A lone tryptophan sits on a strand of the immunity protein Imm1 from Pseudonocardiaceae, in a binding site of strands bordered by loops rich in acidic residues. Our binder is a helical miniprotein of 85 residues. Every structure and binding effect here is computed, and none is measured.

Target: MAELGVWYDQDSRDAYDEGDPVIPMRTAAELDALIERVRADTVAHRCPAMIQVGILGNEGYPVLEVGLGQDKGFIHYHAHDAGRTIGDGDPATTVEYVYMGSLSDVPADSEVPIETVRRGLHEFLATGTRPSVVSEEP

Starting binder: GGFSREELREIARRIAEKWQSTEEGKARIIQRSLRRPLDDLRDRATDEEVEEFFRLLEEEMAGFSEEDRKVIESVLRFRLYKPGR

Binder helix 2 passes over that tryptophan, target W7, while helix 4 lies against target H76 and H78. All mutations are in the binder. Each variant is built on and compared with the reference, the best design so far.

## Positions 35 and 81

Q: What follows from R to V at position 35 in helix 2, with Y to W at position 81 in the tail loop?

A: Predicted binding is much weaker. Valine touches target M100 but cannot make arginine's hydrogen bonds to target S102 and the S12 backbone. Tryptophan keeps tyrosine's neighbours, so the lost polar contacts are the likelier cause.

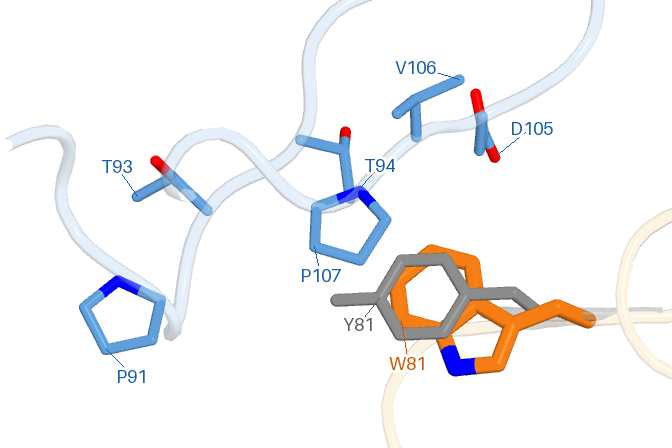
Y to W at position 81 near target T94, D105, V106 and P107, with the old side chain gray, the new orange and the target blue. Each close-up shows one of several predicted models, with close polar atoms joined by dashes; a bond that most other predictions lack is treated as absent in the text.

## Positions 67 and 74

Q: How does helix 4 take E to T at position 67 and S to M at position 74?

A: The variant badly underperforms in silico, with no reliable placement on the target. In the reference, E67 hydrogen-bonds to target H80 and S74 to target H78. Methionine may be too long for serine's close approach.

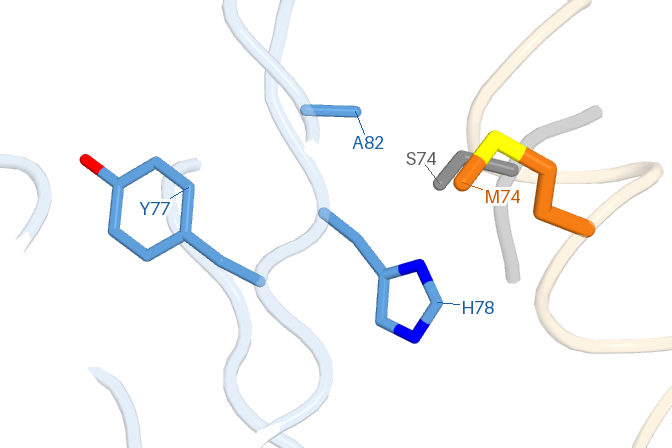
S to M at position 74 beside target Y77, H78 and A82.

## Positions 32 and 74

Q: What about R to I at position 32 in helix 2 and S to E at position 74?

A: This is expected to be a far weaker binder, and its position is uncertain. Isoleucine cannot reproduce R32's salt bridge to target D9, and glutamate is much larger than serine. Either could be responsible.

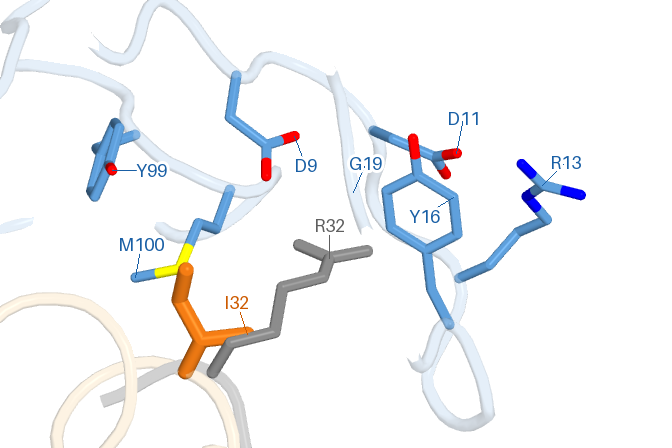
R to I at position 32, overlaid on the reference pose, near target D9, Y16 and M100.

## Positions 25 and 81

Q: Suppose we make G to D at position 25, in the loop before helix 2, and Y to M at position 81?

A: By the model, binding is much less likely. Aspartate reaches target W7, but binder R28 loses its salt bridge to target D9. Methionine keeps only target P107, leaving T94, D105 and V106, which a flat ring probably covers better.

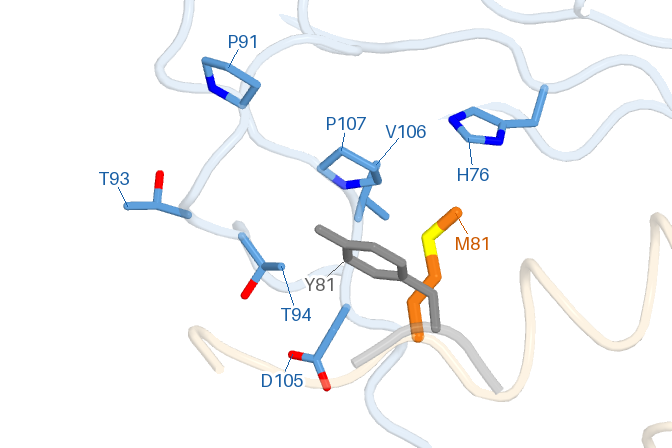
Y to M at position 81 near target T94, D105, V106 and P107.

## Positions 35 and 39

Q: How do R to Q at position 35 and D to T at position 39 fare in helix 2?

A: Predicted binding is far weaker. Glutamine hydrogen-bonds to the target's M100 backbone instead of S12, and both positions let go of target S102. Arginine's reach may matter here.

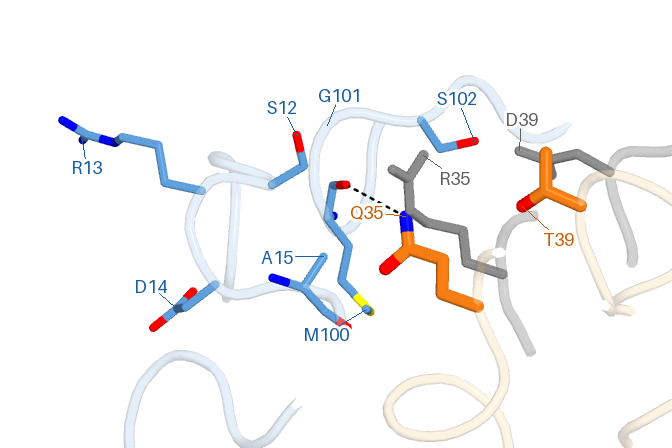
R to Q at position 35 and D to T at position 39 near target S12, M100 and S102.

## Positions 67 and 74 again

Q: And E to S at position 67, with S to F at position 74?

A: The variant underperforms heavily in silico and finds no dependable binding position. Phenylalanine has no hydroxyl to offer target H78. Crowding at 74 would fit all its replacements so far, though each has a companion mutation.

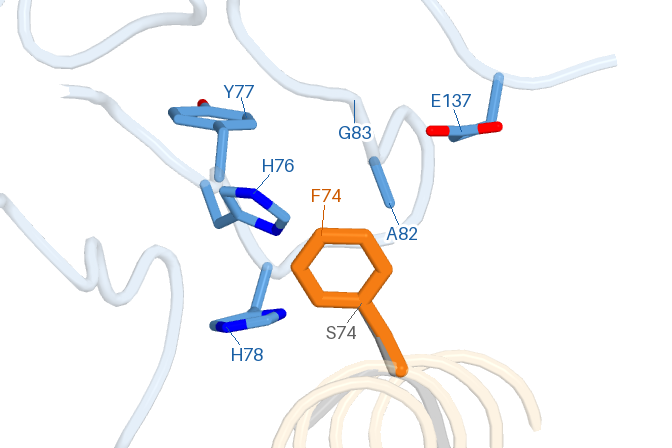
S to F at position 74, overlaid on the reference pose, near target H76, H78 and A82.

## Positions 28 and 75

Q: What comes of R to H at position 28 in helix 2 and V to F at position 75 in helix 4?

A: Predicted binding is stronger, and this becomes the reference. Histidine gives up the salt bridge to target D9, stays against W7, and adds contact with M100 and a hydrogen bond to Y99. Phenylalanine offers target H78 a broader face than valine does. Both rings plausibly suit this aromatic surface, but their effects cannot be separated.

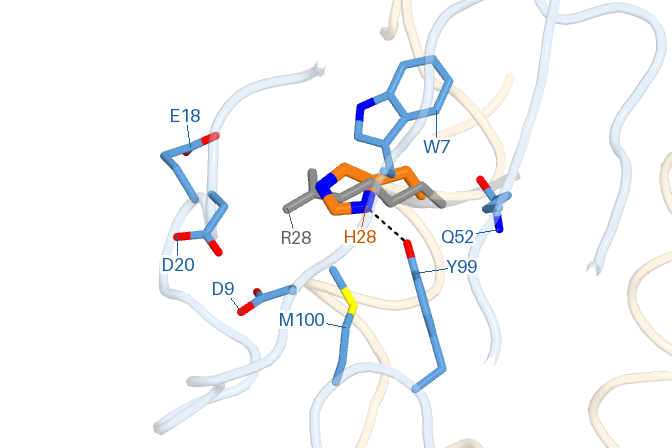
R to H at position 28 among target W7, D9, Y99 and M100.

## Positions 26 and 79

Q: What happens with K to L at position 26 in helix 2 and R to K at position 79 in helix 4?

A: We expect a weaker binder, even though K79 gains a salt bridge to target E65. Leucine touches target G60 where lysine lies against acidic E59, and binder W19 and D68 lose target Y61. Those losses may outweigh the gain.

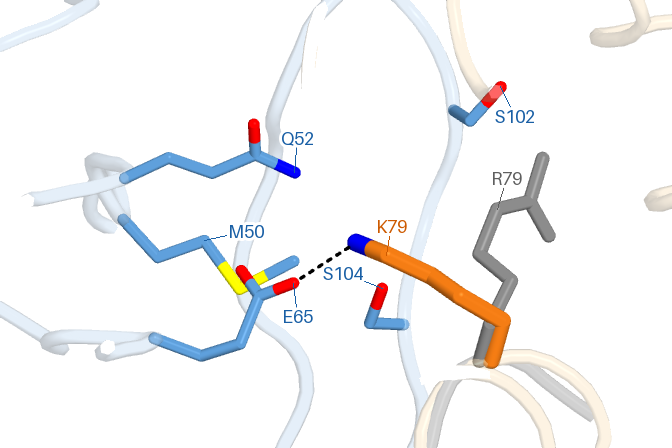
R to K at position 79 near target E65 and S102.

## Positions 67 and 75

Q: Does E to S at position 67, with F to Y at position 75, change anything?

A: Predicted binding is about the same, so the reference stays. Serine loses target Y61, while tyrosine keeps a ring against target H78. Serine's tolerance here hints that F74 causes the earlier drop, though the reference differs.

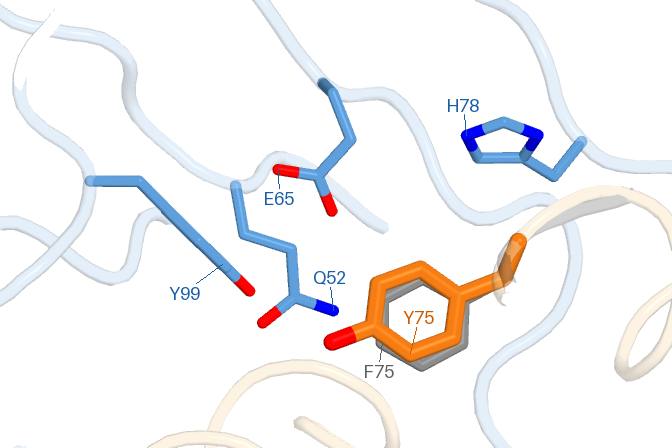
F to Y at position 75 near target E65 and H78.

## Positions 28 and 78

Q: What of H to R at position 28, with F to Y at position 78 in helix 4?

A: The variant is less likely to bind, by the model. Arginine loses the hydrogen bond to target Y99. Tyrosine hydrogen-bonds to target R84 and E137 but leaves M50, E65, F74 and V106. Its hydroxyl may draw the ring out of a largely nonpolar pocket.

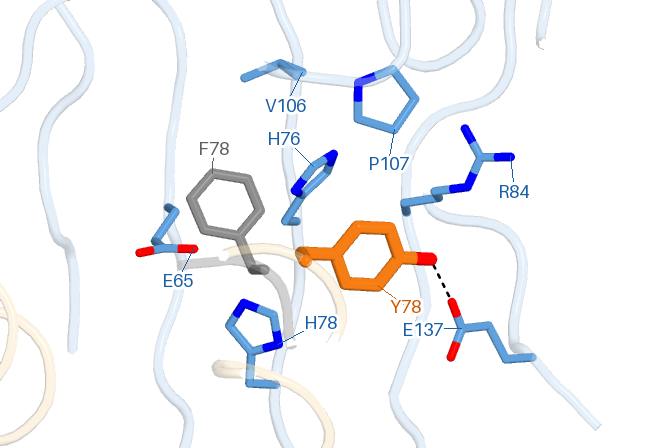
F to Y at position 78 among target H76, H78, R84, V106 and E137.

## Positions 27 and 75

Q: How about A to K at position 27 in helix 2 and F to T at position 75?

A: Predicted binding is much weaker, with no trustworthy arrangement of the complex. Alanine sits against target V63, where lysine may not fit, and threonine removes the ring beside target H78.

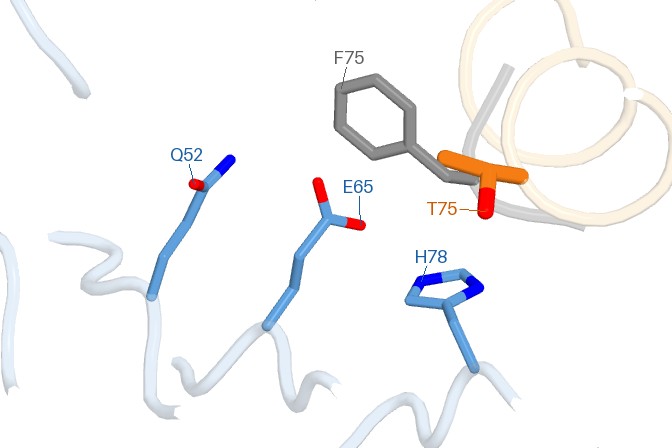
F to T at position 75 near target Q52, E65 and H78.

## Positions 33 and 39

Q: Where do S to N at position 33 and D to R at position 39 leave helix 2?

A: The variant underperforms in silico. Asparagine reaches target Y16, but R39 finds no lasting partner in place of aspartate's hydrogen bond to target S102. Binder R32 also slips from target D17 and E18.

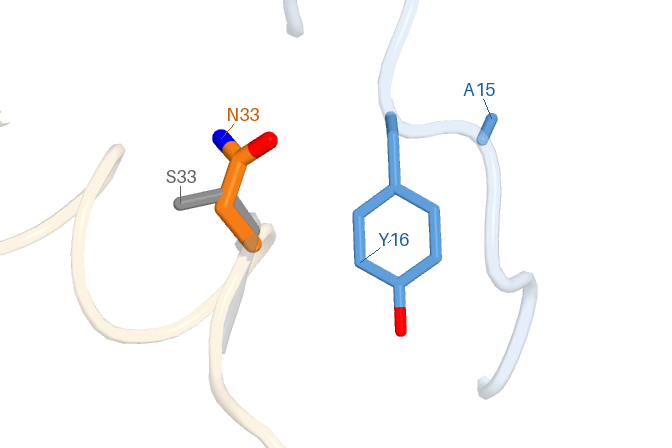
S to N at position 33 beside target A15 and Y16.

## Positions 27 and 81

Q: What do A to H at position 27 and Y to F at position 81 bring?

A: A weaker binder is expected. Phenylalanine keeps tyrosine's contacts, while histidine spreads from target V63 to G60. The added bulk may shift the binder, since hydrogen bonds to target Y61 and the S74 backbone's bond to target H78 are affected.

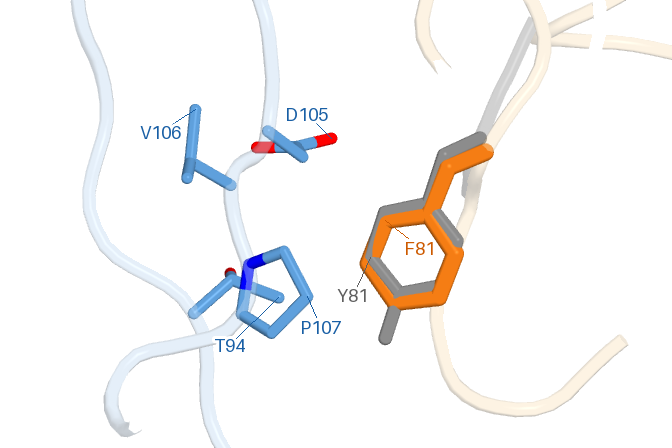
Y to F at position 81 near target T94, D105 and P107.

## Positions 70 and 85

Q: What results from K to R at position 70 in helix 4 and R to E at position 85, the chain's end?

A: Predicted binding is essentially unchanged, and the reference stays. R70 loses lysine's contact with target H80, which may therefore be dispensable. Neither residue at 85 engages the target steadily.

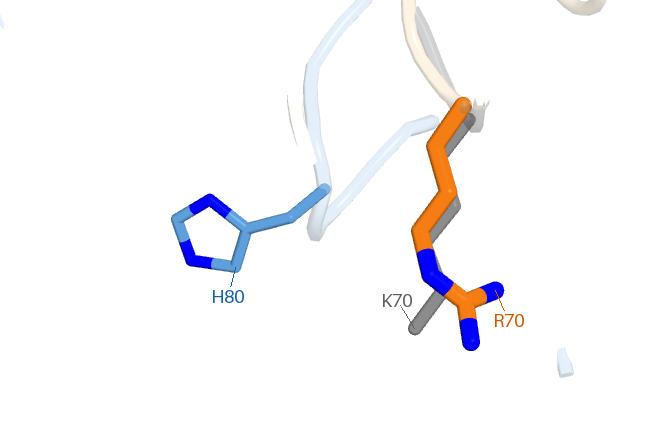
K to R at position 70 beside target H80.

## Positions 42 and 67

Q: What if we make R to K at position 42 in helix 2 and E to V at position 67?

A: The variant outperforms in silico and becomes the reference. Lysine keeps the hydrogen bond to the target's L103 backbone and adds a salt bridge to D105. Valine stays against target Y61 while removing a negative charge near an acidic surface. Either may help.

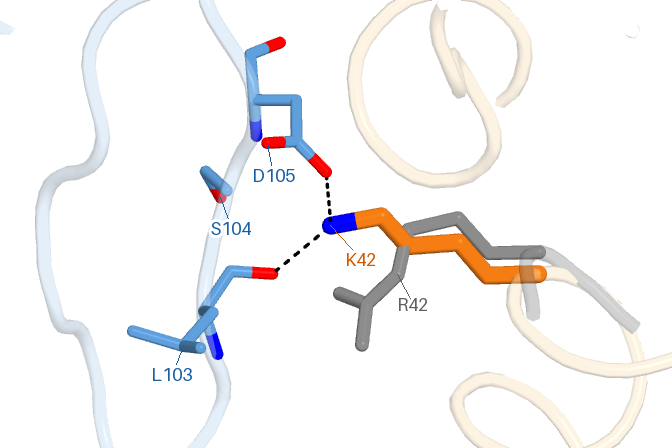
R to K at position 42 near target L103, S104 and D105.

## Positions 70 and 74

Q: How does helix 4 respond to K to N at position 70 and S to T at position 74?

A: Predicted binding is weaker. Asparagine leaves target H80, and threonine only grazes target H78, without serine's hydrogen bonds. Since losing H80 is tolerated earlier, the extra methyl at 74 is the likelier cause.

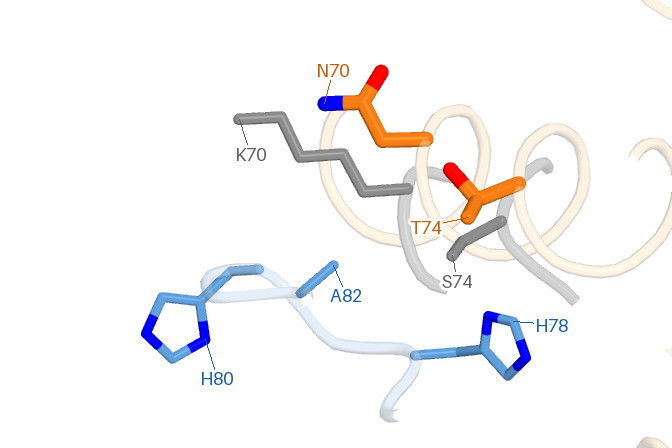
S to T at position 74 and K to N at position 70 near target H78, H80 and A82.

## What the target wants

The best design carries H28, K42, V67 and F75, and is expected to be a stronger binder than the start.

Final binder: GGFSREELREIARRIAEKWQSTEEGKAHIIQRSLRRPLDDLKDRATDEEVEEFFRLLEEEMAGFSEVDRKVIESFLRFRLYKPGR

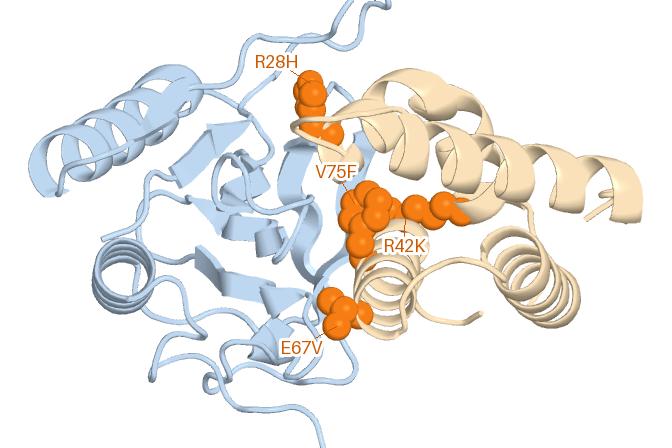
The final complex, with the target pale blue, the binder pale orange and the mutated side chains as orange spheres.

Because the mutations come in pairs, preferences at single positions remain inferences. On helix 4, the predictions favor serine at 74 and an aromatic ring at 75 against target H78, phenylalanine at 78 in the pocket of target M50, F74 and V106, and valine at 67 against target Y61. In the tail, they favor keeping tyrosine at 81 over target T94 and P107.

On helix 2, they favor a small residue at 27 against target V63 and histidine at 28 between target W7 and Y99. Arginines at 32 and 35 suit the target's acidic loop, aspartate at 39 pairs with target S102, and lysine at 42 with target D105.

The changes to avoid, by these predictions, are bulk at 27 or 74, a hydroxyl on the ring at 78, and shorter, uncharged replacements for the arginines at 32 and 35.